# Antibody Fv variants against a KTSC domain-containing protein

The target was a KTSC domain-containing protein from Bacillales.

Target sequence: MTNHISGGNTVKSNRIKTVQVYKRDKWNMLNVEINGKTLILREISEEWGEECHTFLSRPAMMHWAEERFSPERFKGTEEERRQILENFRNI

Starting Fv, with VH and VL each numbered sequentially: VH: EVQLVQSGAEVKKPGSSVKVSCKASGYTFTYSSIHWVRQAPGQGLEWIGEIIDYYDMQKYNQKFKDRATLTVDKSTSTAYMELSSLRSEDTAVYYCARKISGDPHGALEVWGQGTLVTVSS VL: DIQMTQSPSSVSASVGDRVTITCKASQSISGDLAWYQQKPGKSPKLLIYKRNNLASGVPSRFSDSGSGTDFTLTISSLQPEDFATYFCQQRKGGVFTFGGGTKVEIK

Structure prediction before any mutation:
């Protein structure tokens, strides 16, 4: 004997915080969504589109960030690069 | 394992509209823009536009911006391209395509099988 | 808008030949150029992206070179499965532009 009728789920909303790491415009930006221990990074670049990465720790995210924004790979000023990495550290 | 499966061929009259669907399959579908590209018979490739579904952002080739509409239904993992005010020169195979997450260079690695749209009276 | 002019439009070649295909951009681009192969009745298949990054399953006889406005795809020793049409593609400012294609035919 079941008392369940097929229907919609109620999804319990967690507080989700989104931190903007950089934004030049809507087609050139990087945001990190914090949902509990999960960090979801979304980067948009008009040059190569959308990338999304999921991290289960801040150290894992920082390792990725330091490679992505290494002096060899980053094509902006050193001041911009360091500011971006500092913004990651303050998440 | 992402695959893109498109709707079947269509025959349309001039002045009408067509809506082509592109359904993603595979368990890792979520993290990339969908592009639409067409190819007239015996011709090269022509980019129509892209949609980033997470941010509901579209970018169109200027040639199509007044007639093309790109949408996504997230609940069914299906992208749509609608082209209005069809003309005979819109006869083409229409492809959806996307890059797989982790490839930052915009190249299109996964292509649908194509949908032939024929516009004739 | 950047236009990509691809040449030649076709080439007749034999198995074992070295085949060179060029794309010229109307303006300087970053050098992030992609190359696609398309066989009749099939969707395009990515060959090379980001300067000599071969897509999965693409043999090492395919390579590219160039920068600025001039780009080249080379097939070092043509094989029977390489008879197809080839397209270059660039992305600048979020706008995709393809070359007109080069058909590689058996001589």
């Amino acid at each position: 004997m079941t008392n369940h009728i097929s229907g919609g789920n109620t999804v319990k909303s967690n507080r989700i915080k989104t931190v903007q790491v950089y934004k030049r415009d809507k087609w050139n930006m990087l945001n990190v969504e914090i949902n509990g221990k999960t960090l979801i990074l979304r980067e948009i670049s008009e040059e190569w589109g959308e990338e999304c990465h999921t991290f289960l720790s801040r150290p894992a995210m920082m390792h990725w960030a330091e490679e992505r924004f290494s002096p060899e790979r980053f094509k902006g000023t050193e001041e911009e690069r360091r500011q971006i990495l500092e913004n990651f550290r303050n998440i | 394992e992402v695959q893109l499966v498109q709707s079947g061929a269509e025959v349309k009259k001039p002045g009408s509209s067509v809506k082509v669907s592109c359904k993603a399959s595979g368990y890792t579908f979520t993290y990339s823009s969908i592009h639409w590209v067409r190819q007239a018979p015996g011709q090269g490739l022509e980019w129509i536009g892209e949609i980033i579904d997470y941010y509901d952002m579209q970018k169109y080739n200027q040639k199509f911006k007044d007639r093309a509409t790109l949408t996504v239904d997230k609940s069914t993992s299906t992208a749509y391209m609608e082209l209005s005010s069809l003309r005979s020169e819109d006869t083409a195979v229409y492809y959806c395509a996307r890059k797989i997450s982790g490839d930052p260079h915009g190249a299109l690695e996964v292509w649908g099988q194509g949908t032939l749209v024929t516009v004739s009276s | 808008d950047i236009q990509m002019t691809q040449s030649p439009s076709s080439v007749s070649a034999s198995v074992g030949d070295r085949v060179t295909i060029t794309c010229k951009a109307s303006q300087s681009i970053s050098g992030d150029l992609a190359w696609y192969q398309q066989k009749p009745g099939k969707s395009p298949k990515l060959l090379i992206y980001k300067r000599n990054n071969l897509a999965s399953g693409v043999p090492s006889r395919f390579s590219d070179s160039g920068s600025g406005t001039d780009f080249t795809l080379t097939i070092s020793s043509l094989q029977p499965e390489d008879f197809a049409t080839y397209f270059c593609q660039q992305r600048k400012g979020g706008v995709f532009t393809f070359g007109g294609g080069t058909k590689v035919e058996i001589k």

The structures and binding effects described here may be plausible, but all were computed rather than measured.

## The VL CDR3 and VH CDR2 loops

The first mutant carried VL G94D, and the predicted result was impaired binding. In the reference, at this point the starting design, Gly94 of VL CDR3 formed a main-chain hydrogen bond with the backbone of target Glu46. The mutant could not be placed reliably on the target, so its contacts were unknown. Aspartate may have been repelled by target Glu46 and Glu47, or the loop may have needed a conformation that glycine adopts more easily.

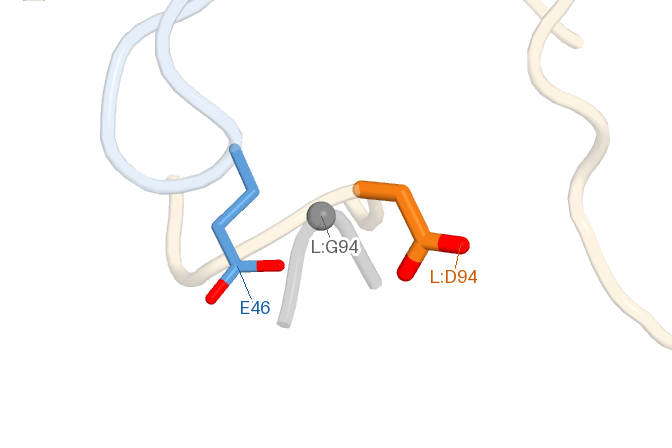
VL G94D near target Glu46, with the old residue in gray, the new side chain in orange and the target residue in blue. In every panel, a dashed line is a polar contact in that particular model; a bond that most other predictions lack is treated as absent in the text.

VH E50D was likely a setback. VH Glu50, in CDR2, only grazed target Trp27, and the mutant gave no dependable model of the complex. Aspartate kept the charge but was shorter by a methylene group, which suggested that reach or local geometry mattered. So faint a contact did not explain the loss by itself.

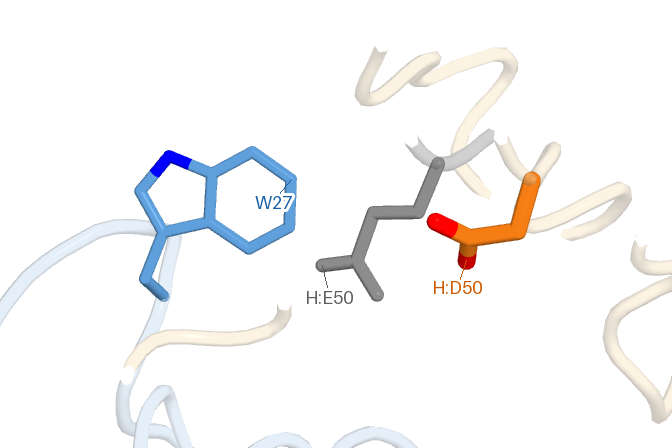
VH E50D beside target Trp27.

Under VH M57Y, predicted affinity for the target went down. Met57 of VH CDR2 had rested against target Lys26 and Trp27, whereas the binding mode with tyrosine was uncertain. A flexible methionine can mold itself to neighboring side chains, and a rigid, wider ring may not have fitted the same space. The starting design remained the reference.

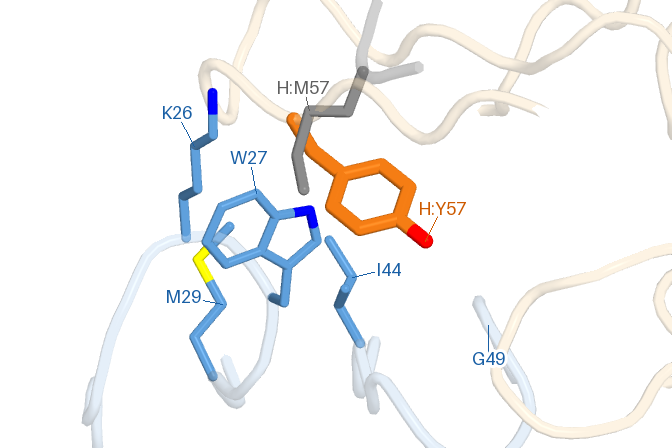
VH M57Y with target Lys26, Trp27, Met29, Ile44 and Gly49.

## Around target residues Glu47 to Glu51

VH H105S likely made the Fv a much tighter binder than the reference. Histidine and serine at this CDR3 position both made only glancing contact with target Trp48. The difference appeared at VH Lys99, which gained packing against that tryptophan and lost its hydrogen bond to the backbone of target Glu50. Serine may have let the loop settle more favorably, although the direct contacts did not account for so large a gain. This mutant became the reference.

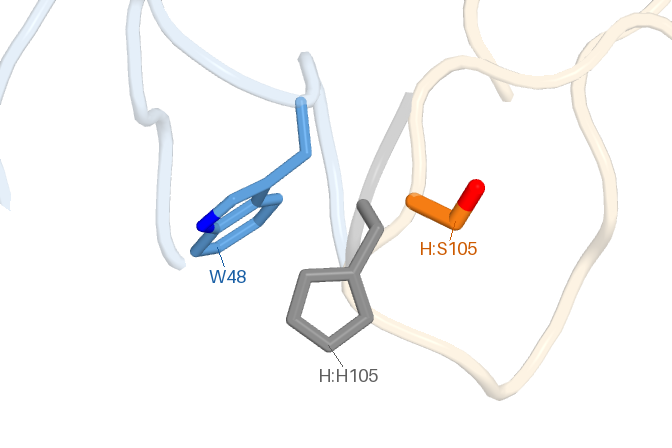
VH H105S next to target Trp48.

The next change was VL D32S, and what followed was a large impairment of predicted binding. Asp32 of VL CDR1 had brushed target Glu47, while serine kept no lasting contact. Elsewhere, VH Glu50 lost its packing on target Trp27, VH Lys99 lost its packing on target Trp48, and the VH Asp103 backbone lost its hydrogen bond to target Glu51.

New hydrogen bonds, from VH Lys99 to the backbone of target Glu50 and between the backbones of VL Gly94 and target Glu47, did not compensate. Such scattered effects suggested that the aspartate helped set the arrangement of the whole interface.

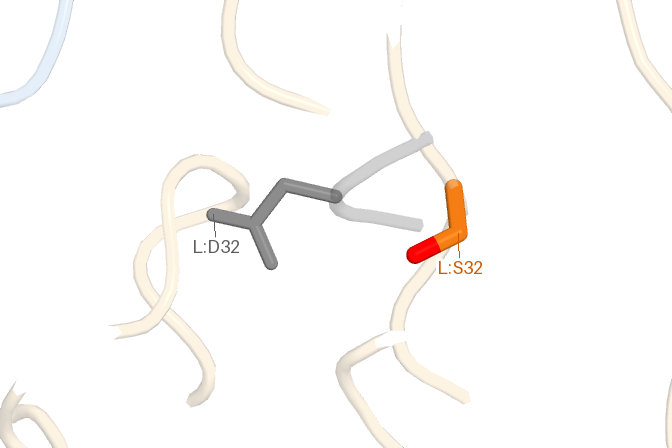
VL D32S, with the reference superimposed on the mutant's pose and no target residue near enough to show.

VH D103P was likely a wash. The backbone of Asp103 in VH CDR3 had hydrogen-bonded to target Glu51, which proline only skimmed. Either that bond contributed little or the stiffness of proline offset its loss. The reference kept aspartate.

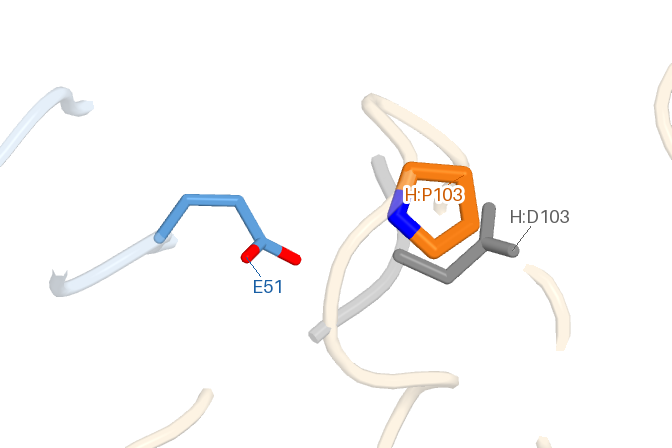
VH D103P beside target Glu51.

With VH S33G, computed affinity fell. Ser33 of VH CDR1 had hydrogen-bonded to the backbone of target Glu50, and glycine bonded to that residue through its own backbone instead. VH Tyr54 gained a hydrogen bond to target Arg42, while VH Asp103 lost its backbone bond to target Glu51. Since D103P had shed the latter bond without net cost, the missing serine hydroxyl or added loop flexibility seemed the likelier cause.

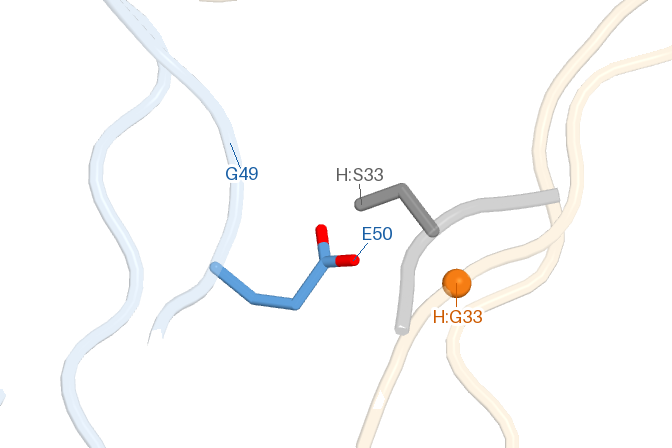
VH S33G with target Gly49 and Glu50.

VH S105G likely produced a far looser binder than the reference. Glycine gave up the light contact that serine had made with target Trp48. VH Glu50 stopped packing against target Trp27, and VL Arg91 lost its hydrogen bond to the backbone of target Glu46, although VH Lys99 regained its bond to the backbone of target Glu50.

Smaller was therefore not simply better at VH position 105. One reading was that histidine was too bulky, while glycine left CDR3 too flexible or lacked a useful hydroxyl. Serine was retained.

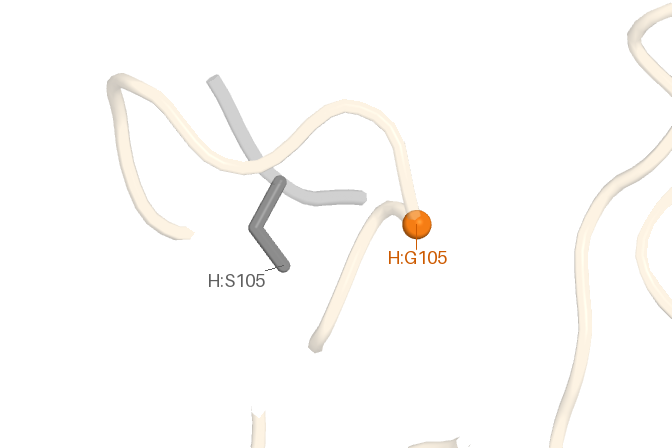
VH S105G, with the reference overlaid on the mutant's pose and no target residue within drawing range.

## The surfaces at target Trp27 and Trp48

The binder was next changed by VH I52Y, and modelled binding suffered. Ile52 of VH CDR2 had lain against target Trp27, Ile44, Gly49 and Glu50. Tyrosine kept these contacts and added a hydrogen bond to the backbone of target Ser45. The backbones of VH Asp53 and Tyr54 also gained bonds to target Glu50, and VH Lys99 came to rest on target Gly49, but VH Glu50 lost its packing on target Trp27.

A richer set of contacts thus did not mean a better design. The larger ring may have strained a site better matched to a compact aliphatic side chain.

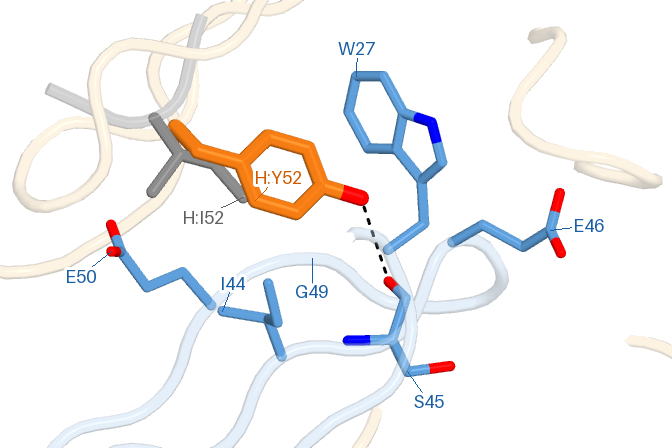
VH I52Y among target Trp27, Ile44, Ser45, Glu46, Gly49 and Glu50.

VH P104R was likely an improvement. Pro104 of VH CDR3 had packed against target Trp48. Arginine preserved that contact, extended to target Arg68 and made a backbone hydrogen bond to target Glu51, while VH Asp103 lost its own. VH Lys99 gained packing on target Gly49 and a hydrogen bond to the backbone of target Glu50.

Unlike proline, arginine has a backbone NH to donate and a long side chain that can cover more surface. These features, perhaps helped by the nearby target glutamates, apparently outweighed the close approach to the like charge of target Arg68. The double mutant VH P104R+H105S became the reference.

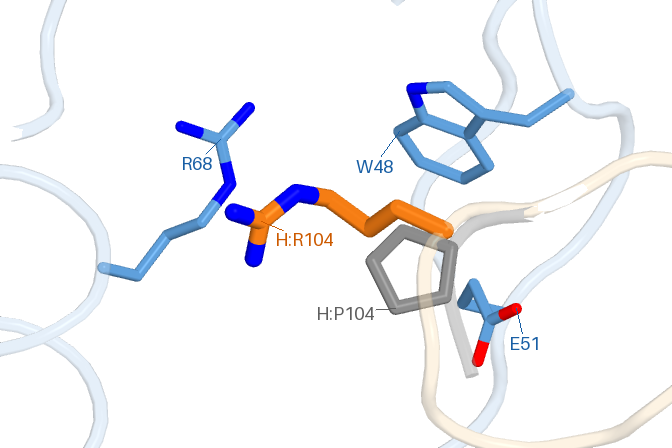
VH P104R with target Trp48, Glu51 and Arg68.

Under VH K59Y, expected affinity dropped. Lysine and tyrosine at this CDR2 position both leaned on target Trp27, but the surrounding fit deteriorated. VH Ile52 no longer packed on that tryptophan, VH Lys99 left target Gly49, and VL Arg91 lost its bond to the backbone of target Glu46. The ring may have displaced its neighbors, and removing a positive charge near an acidic stretch of the target may have added to the cost.

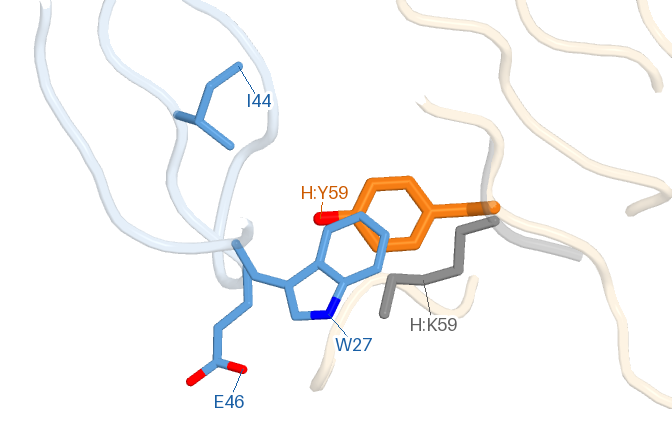
VH K59Y near target Trp27, Ile44 and Glu46.

## The VH CDR1 and CDR2 loops

VH Y31N likely left the Fv neither tighter nor looser than the reference. Asparagine packed against target Cys52 as the CDR1 tyrosine had, which suggested that this contact did not require a ring. VH Arg104 also came close to another positive charge, target Arg73. The change was not carried forward.

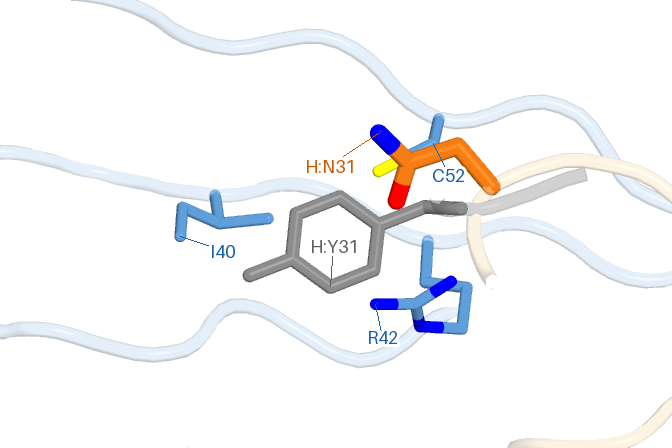
VH Y31N with target Ile40, Arg42 and Cys52.

The same position was then changed by VH Y31V, with no net effect on predicted binding. Valine gave up the packing on target Cys52 and made only marginal contact with target Glu50. Even that packing therefore appeared dispensable, and tyrosine stayed in the reference.

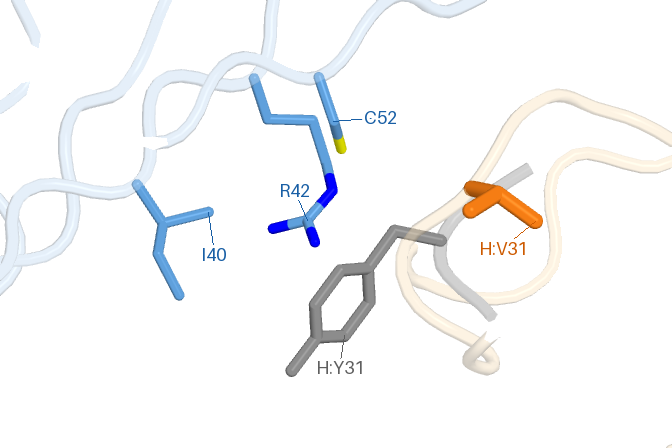
VH Y31V with target Ile40, Arg42 and Cys52.

VH D53I was likely a step forward. Neither aspartate nor isoleucine at this CDR2 position held a persistent contact with the target, so the contacts offered no explanation. The residue lay between VH Ile52 and the Tyr54 and Tyr55 pair, and isoleucine might have supported their conformation. Removing a negative charge near a glutamate-rich surface was another possibility. The change joined VH P104R+H105S in the reference.

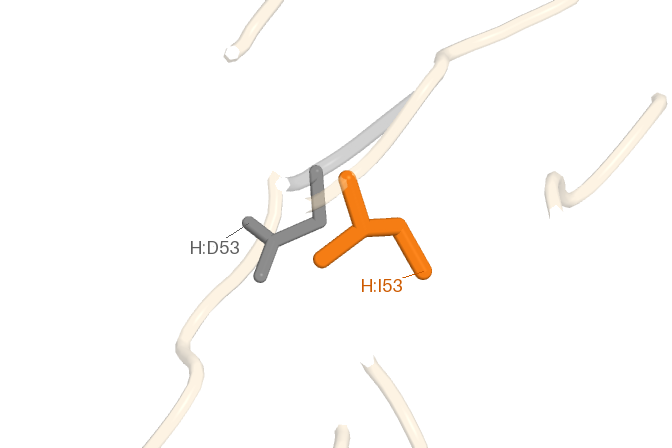
VH D53I, with no target residue close enough to appear.

When VH Y31N was made on this new background, predicted affinity held steady. Asparagine again kept the tyrosine's packing on target Cys52, and this time it also hydrogen-bonded to target Arg42, as did the backbone of VH Thr30. Meanwhile, VH Arg104 lost its backbone bond to target Glu51. The gains and the loss may have cancelled, and the reference was unchanged.

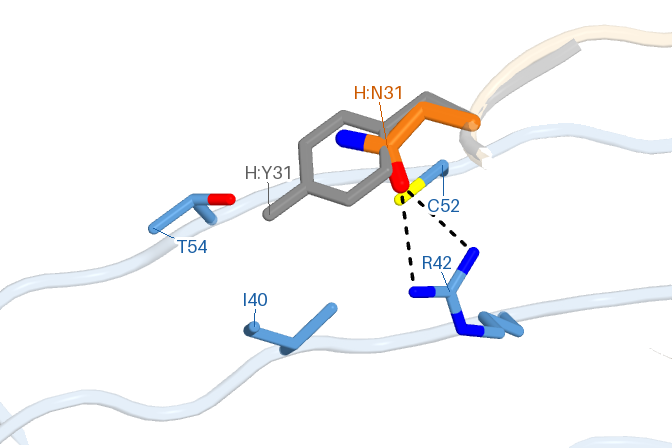
VH Y31N with target Ile40, Arg42, Cys52 and Thr54.

## The interface as a whole

The best design of the series was VH D53I+P104R+H105S, with VL unchanged. It was predicted to bind far better than the starting Fv, and its interface was modelled with confidence.

Final Fv: VH: EVQLVQSGAEVKKPGSSVKVSCKASGYTFTYSSIHWVRQAPGQGLEWIGEIIIYYDMQKYNQKFKDRATLTVDKSTSTAYMELSSLRSEDTAVYYCARKISGDRSGALEVWGQGTLVTVSS VL: DIQMTQSPSSVSASVGDRVTITCKASQSISGDLAWYQQKPGKSPKLLIYKRNNLASGVPSRFSDSGSGTDFTLTISSLQPEDFATYFCQQRKGGVFTFGGGTKVEIK

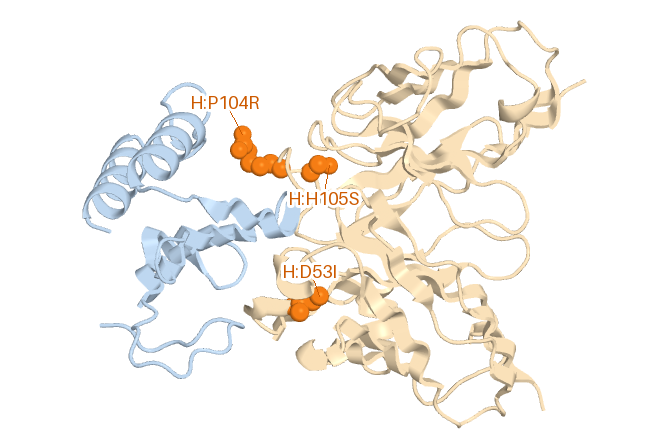
The final complex, with the target in pale blue, the Fv in pale orange and the side chains of VH D53I+P104R+H105S as orange spheres.

In this model, VH CDR2 covered the target surface around Trp27, Met29, Arg42 and Ile44. There the predictions favored compact Ile52, flexible Met57 and positively charged Lys59, which formed a salt bridge with target Glu46. VH Tyr54 and Tyr55 supplied aromatic packing, though neither was varied. Along target Glu46 to Glu51, the contacts came largely from long basic side chains (VH Lys99, VH Arg104 and VL Arg91) and from backbone hydrogen bonds, including those of VH Gly102 and VL Gly94.

Around these contacts, the predictions favored serine at VH 33 and 105, glutamate at VH 50, isoleucine over aspartate at VH 53, and aspartate at VL 32, while VH 31 tolerated tyrosine, asparagine or valine. They argued against tyrosine at VH 52, 57 or 59, glycine at VH 33 or 105, a return to histidine at VH 105, and aspartate in place of VL Gly94.